How do you grip a protein surface that mixes oily side chains with polar groups? Covering the oily parts releases water, but any charge or hydrogen-bonding group buried along the way needs a new partner. That is the problem posed by this site on a LysR family transcriptional regulator from Pantoea brenneri. The structures and binding outcomes here are all model predictions, and experiments might show something different.

The target, possibly a single domain of the protein: MNDLSIFIIVFKENGFRMAAKQPDLSPSIVSESITTLEQNAGVPLSIRTTCSVTPTEAGRTLADLLPLC

The starting minibinder, 93 residues long: PSPVEVALDRYDRWVARLERSGGRREHAAEGLRDHHRFLLERMPRRPSPAVREVDLVMARHLIRLVLGPGRPPSEVLAEARRDLRRLRRRAAQ

This is the structural model for those sequences.
């Protein structure tokens, strides 16, 4: 699974649970992929709290442009 | 052509198209959606590290154009061209 697809899956409505159910994905791989994408893009795309990951305004804009399918 | 050459040719075509349109957000968004669909269709096959690098660099520039963080599109596209040249040199080695 590539980093862009992981980002989209995580920030669509059911994304984090769907990403966690993928055979090749773990929460740490998902977190690392989002971090890599943010570093490459040069803008923060997510905000992490103790129990959740939420998109920034930029992350929401990106997720809304891309279909999950 | 090798998988890395195919990826580079896709990158080249998208950069050229965006240069003709001035890197406008609507066209960059189209490019990003197309790139995302392409990557999804390749799943679950994992690309080589060289192909993955090309795909990530391409996504980087498309995302920057879509989000527009105060940088002119011409500057982002010039960076995209420099990265494309660098990636082609690495593939030729």
């Amino acid at each position: 699974m590539n980093d862009l697809s992981i980002f989209i899956i995580v920030f669509k409505e059911n994304g984090f649970r769907m990403a966690a159910k993928q055979p090749d994905l773990s929460p740490s791989i998902v977190s690392e992929s989002i971090t890599t994408l943010e570093q490459n893009a040069g803008v923060p795309l997510s905000i992490r709290t103790t129990c959740s990951v939420t998109p920034t305004e930029a992350g929401r804009t990106l997720a809304d442009l891309l279909p999950l399918c | 052509p090798s998988p890395v050459e195919v990826a580079l040719d896709r990158y080249d075509r998208w950069v050229a198209r965006l240069e003709r349109s001035g890197g406008r957000r609507e066209h960059a968004a189209e490019g990003l959606r197309d790139h995302h669909r392409f990557l999804l269709e390749r799943m679950p096959r994992r690309p080589s590290p060289a192909v993955r690098e090309v795909d990530l660099v391409m996504a980087r520039h498309l995302i920057r154009l879509v989000l527009g963080p105060g940088r002119p599109p011409s500057e982002v596209l010039a960076e995209a061209r420099r990265d494309l040249r660098r990636l082609r040199r690495r593939a030729a080695q």

The binder presents its second and third helices. From helix 2, Ala29, Leu32, Arg33 and His36 cover the target's stretch from Leu65 to Pro67, while Leu39 and Met43 meet its amino terminus. From helix 3, Arg52 reaches target Asp3, Arg60 and Arg64 meet Asn40, Val66 lies against Leu65, and Leu67 against Thr61. Each step edits the binder and is compared with the parent, the best design so far.

Does His36Val undermine what the parent already does well against the target? Yes, in the prediction it does, and we keep the parent. This histidine rests against the target's Leu4, Ile8 and Leu66 and hydrogen-bonds to Ser5. With valine, the binder cannot be placed reliably. Valine is shorter and has no hydrogen-bonding side chain, so it probably gives up both reach and a polar link.

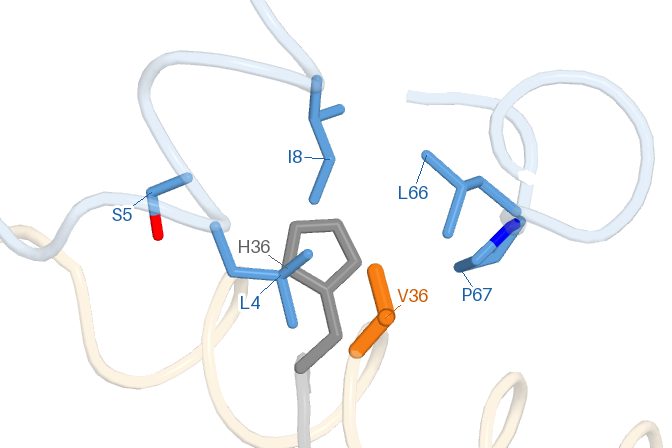
His36Val, with the old side chain in gray, the new one in orange, and target Leu4, Ser5, Ile8, Leu66 and Pro67 in blue. These views use one predicted model apiece and draw its polar contacts as dashes; a bond that most other predictions lack is treated as absent in the text.

Would a variant with Arg52Tyr, Leu56Phe and Ile63Thr, all in helix 3, be a stronger or a weaker candidate for binding? Weaker, the model suggests, and its position on the target is uncertain. Arg52 forms a salt bridge with target Asp3, which tyrosine cannot reproduce. Leu56 only grazes Asp3 and Asn40, and Ile63 lies at the edge of the target's Leu4, Leu37, Ala41 and Leu62. Lost charge, added bulk or a hydroxyl among oily neighbors could each be responsible.

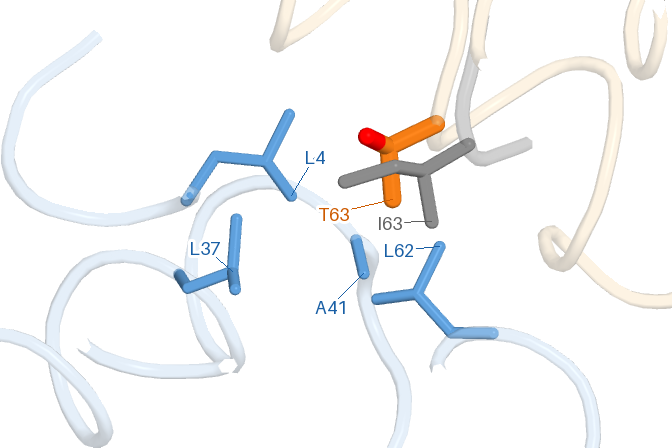
Ile63Thr beside target Leu4, Leu37, Ala41 and Leu62.

Is binding better after Leu40Asp, or not? Not better; it is predicted to be about unchanged, so the parent stays. This helix 2 leucine brushes the target's Ser5, Leu68 and Cys69, and the aspartate settles against Cys69. Since a charged group does as well, the position seems not to need a large hydrophobic side chain.

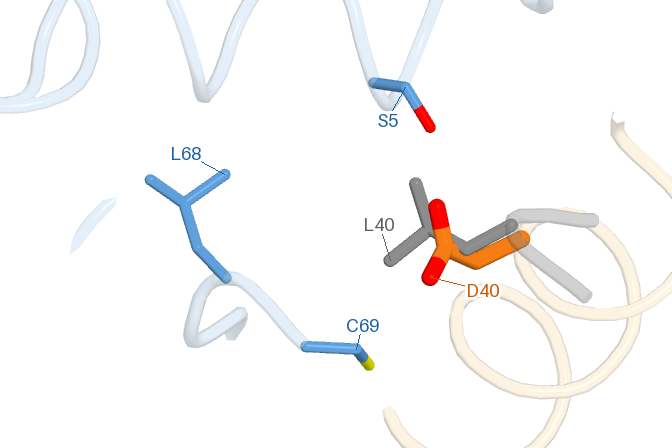
Leu40Asp near target Ser5, Leu68 and Cys69.

Does His36Met undercut the parent's modelled hold on the target? Yes, it does, leaving no dependable arrangement of the pair. Methionine is long enough to approach the target's Leu4, Ile8 and Leu66, but is a poor substitute in the hydrogen bond to Ser5. Reach alone is apparently insufficient, which points to histidine's flat ring or its polar nitrogens.

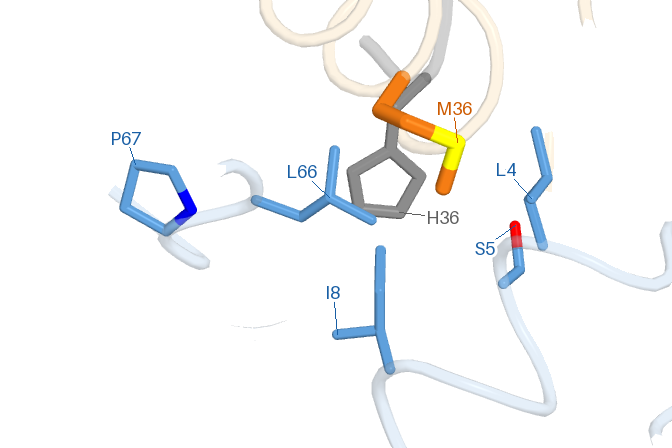
His36Met among target Leu4, Ser5, Ile8, Leu66 and Pro67.

Would Arg52Leu make a stronger or a weaker candidate? Weaker, by prediction, with the docking left in doubt. Leucine suits a helix, but offers nothing to the carboxylate of target Asp3. Because this edit comes alone, we can infer that the arginine matters in this parent, most likely through its salt bridge.

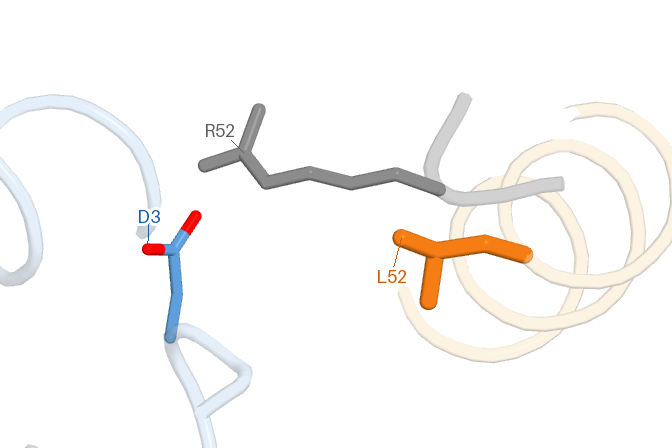
Arg52Leu and target Asp3.

Is predicted binding better after Arg52Ser and Arg60Met, or not? It is worse, and no clear binding arrangement emerges. Serine is too short and uncharged to replace the bridge to target Asp3, while methionine removes the charged tip of an arginine lying against target Asn40. Losing Arg52 may be explanation enough, so we learn little about position 60.

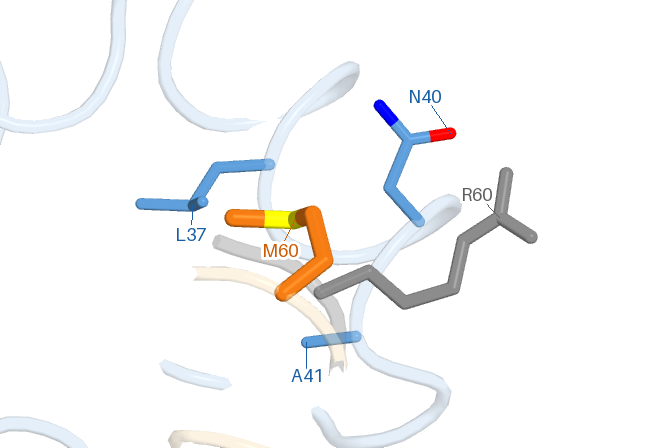
Arg60Met near target Leu37, Asn40 and Ala41.

Do Arg33Tyr and Arg60Lys undermine the parent's strengths? Yes, the calculation says so, and it cannot settle where the binder sits. Arg33 lies along the target's Leu65, Leu66 and Pro67, where a rigid ring may fit less well than a flexible chain. Lysine keeps the charge near target Asn40 but changes the tip that carries it. Either edit could account for the result.

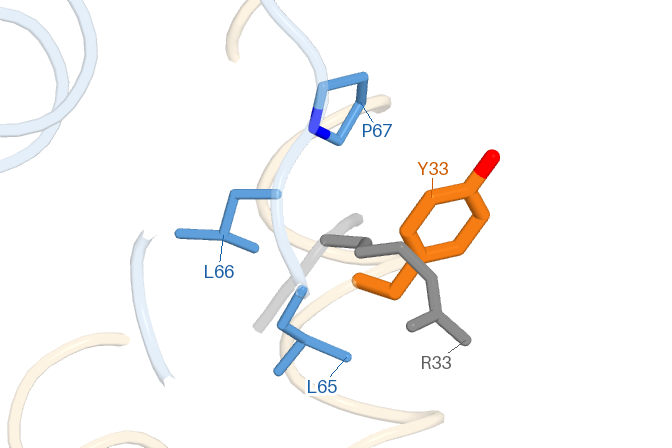
Arg33Tyr beside target Leu65, Leu66 and Pro67.

Would the Leu67Arg variant be a stronger or a weaker candidate? Weaker, it seems from the model, which loses a definite placement. Leu67, near the end of the binder's helix 3, rests on target Thr61. Arginine probably brings too much length and charge to a spot that a compact, oily side chain covers well.

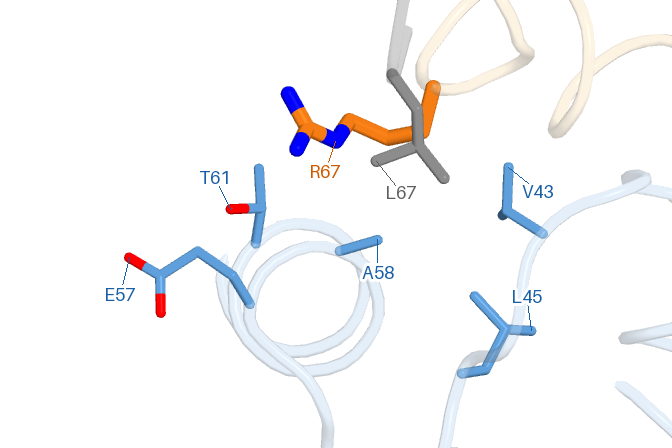
Leu67Arg with target Val43, Leu45, Glu57, Ala58 and Thr61.

Is binding better after His36Leu and Pro69Asp, or not? It is expected to be worse, with the complex poorly defined. Binder Pro69 sits in a loop without lasting target contact, though replacing it could loosen the backbone. Leucine at 36 might suit the target's Leu4, Ile8 and Leu66, but cannot hydrogen-bond to Ser5. That fits the earlier histidine replacements, without clearing the loop edit.

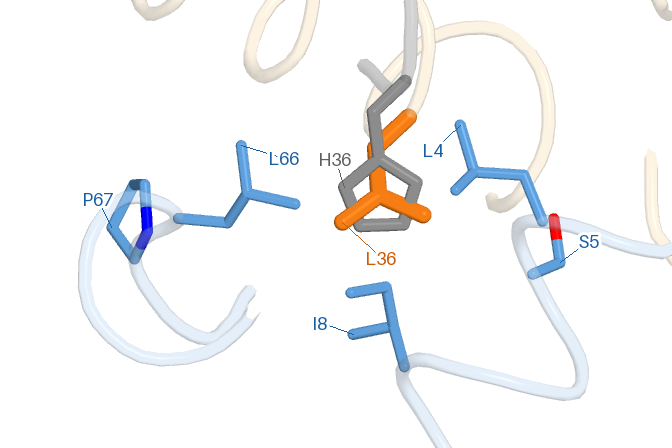
His36Leu among target Leu4, Ser5, Ile8, Leu66 and Pro67.

Do Arg33Asn and Ile63Leu undermine what the parent does well? Yes, the predicted binding suffers and the fit becomes uncertain. Asparagine lacks the long chain that Arg33 lays across target Leu65 to Pro67. Leucine keeps position 63 oily near target Leu37 and Ala41, but moves the branch point. Arg33Asn is the bigger chemical change, though that does not prove it the cause.

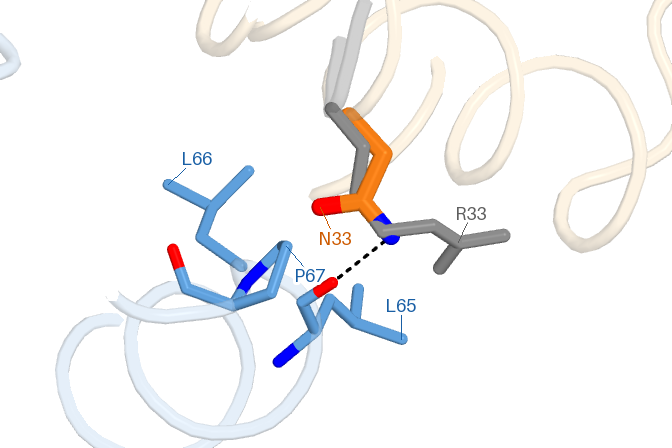
Arg33Asn beside target Leu65, Leu66 and Pro67.

Would Ala59Arg give a stronger or a weaker candidate? Stronger, the model suggests, and this variant becomes the parent. The alanine, in helix 3, makes no lasting contact, whereas arginine extends to the fringes of the target's Asn2, Asp3, Leu4, Leu37 and Asn40. These contacts are light, but a positive charge near Asp3 and hydrogen-bond donors near the asparagines plausibly help.

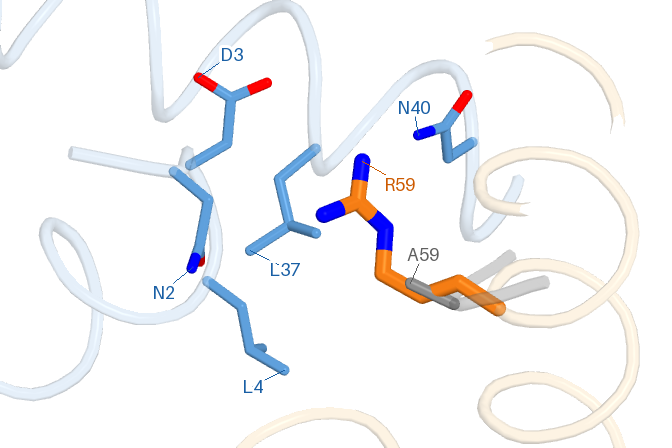
Ala59Arg with target Asn2, Asp3, Leu4, Leu37 and Asn40.

Is binding better after Ala29Asp and Leu40Ala, or not? Better, yes, by a large predicted margin, and both edits are carried forward. Position 29 still meets target Leu65, and position 40 still meets Cys69. The new contacts appear elsewhere: binder His36 and Arg37 now lie against target Pro67, and Arg59 against Leu4. Perhaps a smaller residue at 40 lets helix 2 settle closer, or Asp29 steadies that helix, but we cannot separate the two.

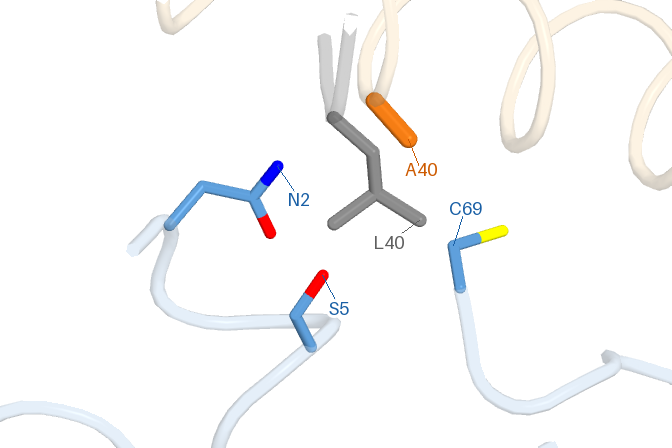
Leu40Ala near target Asn2, Ser5 and Cys69.

Does Ile63Lys undermine what this parent does well? Yes, severely, according to the model, which finds no trustworthy placement. Ile63 now sits against target Ala41, with Leu4 and Leu37 nearby. Lysine would likely bury a charge in these oily surroundings. The earlier threonine and leucine variants also fared worse, although both carried other edits.

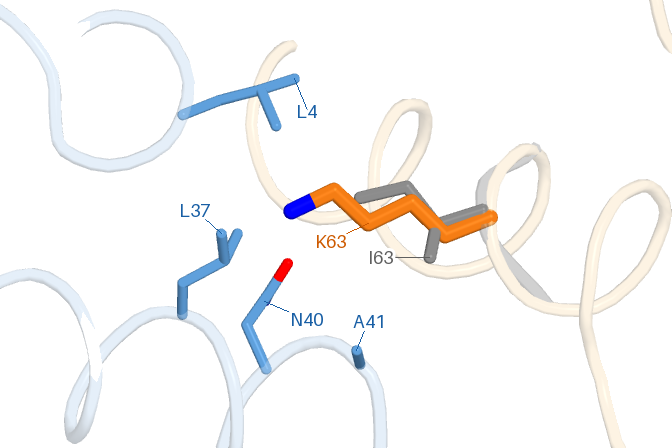
Ile63Lys, laid onto the earlier design's pose, with target Leu4, Leu37, Asn40 and Ala41.

Would a variant with Asp29Val, His36Ile and Met43Gln be a stronger or a weaker candidate? Far weaker, by prediction, and its docking is unresolved. Asp29 touches target Leu65, and Met43 just skims Asn2. His36 contacts the target's Leu4, Ile8, Leu66 and Pro67, and its hydrogen bond now goes to the Pro67 backbone. Isoleucine cannot make that bond, so it is the leading suspect, though the other edits may contribute.

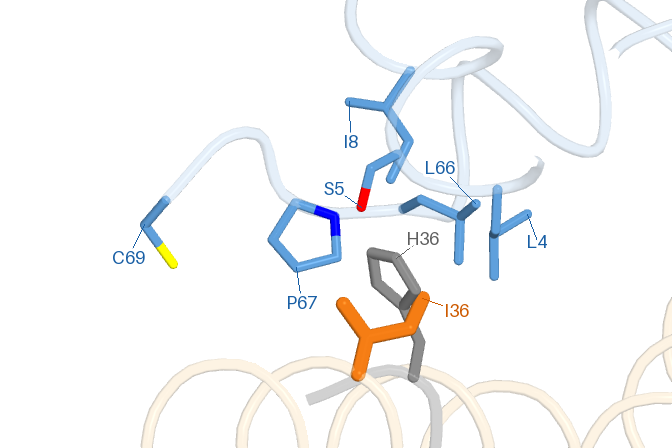
His36Ile among target Leu4, Ser5, Ile8, Leu66, Pro67 and Cys69.

Is binding better after Ala16Arg, Arg64Ala and Pro72Arg, or not? Better, yes, as computed, and all three join the parent. Neither position 16, in helix 1, nor position 72, in a loop, holds a target contact before or after. Alanine at 64 gives up a faint touch on target Asn40, Ala41 and Gly42, while binder Arg59 gains a hydrogen bond to Asn40. Removing Arg64 may make room for that bond, but no edit can be credited alone.

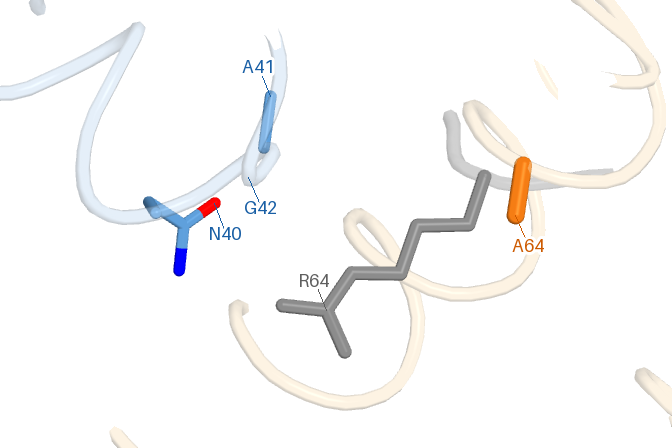
Arg64Ala near target Asn40, Ala41 and Gly42.

Do Leu39Thr, Leu56Thr and Arg60Gly undermine the parent's hold? Yes, predicted binding falls sharply. Position 39 still skims target Asn2, but Thr56 loses the leucine's light touch on Asn40, and Gly60 only grazes Asn40 where arginine lay against both it and Ala41. Although binder Arg59 gains contact with Asn2, His36 loses the target's Leu4 and Ser5, and Arg37 loses Pro67. Glycine and threonine favor helices less than the residues they replace, so the whole binding face may shift.

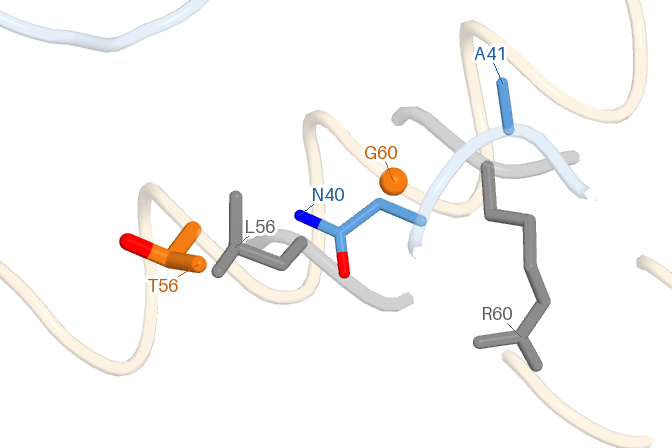
Arg60Gly and Leu56Thr beside target Asn40 and Ala41.

Would Arg33Phe make a stronger or a weaker candidate? Much weaker, the model indicates, with no secure position on the target. In this parent, Arg33 lies against target Pro67 and hydrogen-bonds to the backbone of Leu65. Phenylalanine offers oily surface but cannot donate that bond. Taken with the tyrosine and asparagine variants, this suggests a need for length, flexibility and a polar tip together.

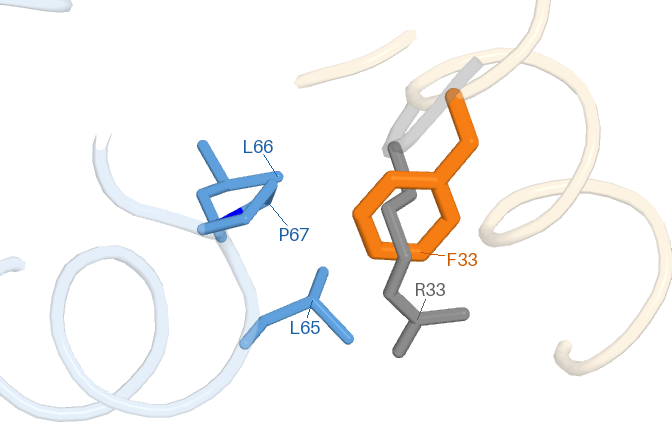
Arg33Phe, laid onto the earlier design's pose, with target Leu65, Leu66 and Pro67.

The best design overall therefore carries Ala16Arg, Ala29Asp, Leu40Ala, Ala59Arg, Arg64Ala and Pro72Arg. It is predicted to bind far better than the starting design, with a confidently modelled interface.

Its sequence: PSPVEVALDRYDRWVRRLERSGGRREHADEGLRDHHRFLAERMPRRPSPAVREVDLVMRRHLIALVLGPGRRPSEVLAEARRDLRRLRRRAAQ

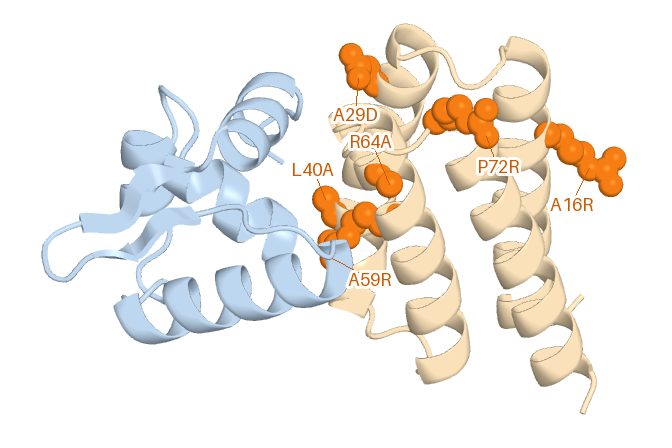
The whole final complex, with the target in pale blue, the binder in pale orange, and side chains that differ from the start as orange spheres.

So what does this target want from a binder? On helix 2, the predictions favor side chains that combine close packing with hydrogen bonding. His36 nestles among the target's Leu4, Ser5, Ile8, Leu66, Pro67 and Cys69 while bonding to the Pro67 backbone, and Arg33 bonds to the Leu65 backbone. Around them, binder Leu32 covers Leu66 and Arg37 meets Pro67. The largest computed gain comes from pairing Asp29, beside target Leu65, with a small Ala40, beside Cys69.

On helix 3, the predictions favor a long, positive side chain at 59, where arginine ends up forming a salt bridge with target Asp3, touching Leu4 and hydrogen-bonding to Asn40. Arg52 supplies that bridge at the start and matters there, but is absent from the final interface. Arg60 lies against target Asn40 and Ala41. Hydrophobic residues complete the face: Ile63 on the target's Ala41, Val66 on Leu65, and Leu67 on Ala58, Thr61 and Leu62.

The predictions disfavor purely oily replacements for His36 or Arg33, a positive charge at 63 or 67, and trimming positions 39, 56 and 60 together. They favor a binder that covers the target's hydrophobic surface while giving partners to the polar groups beside it.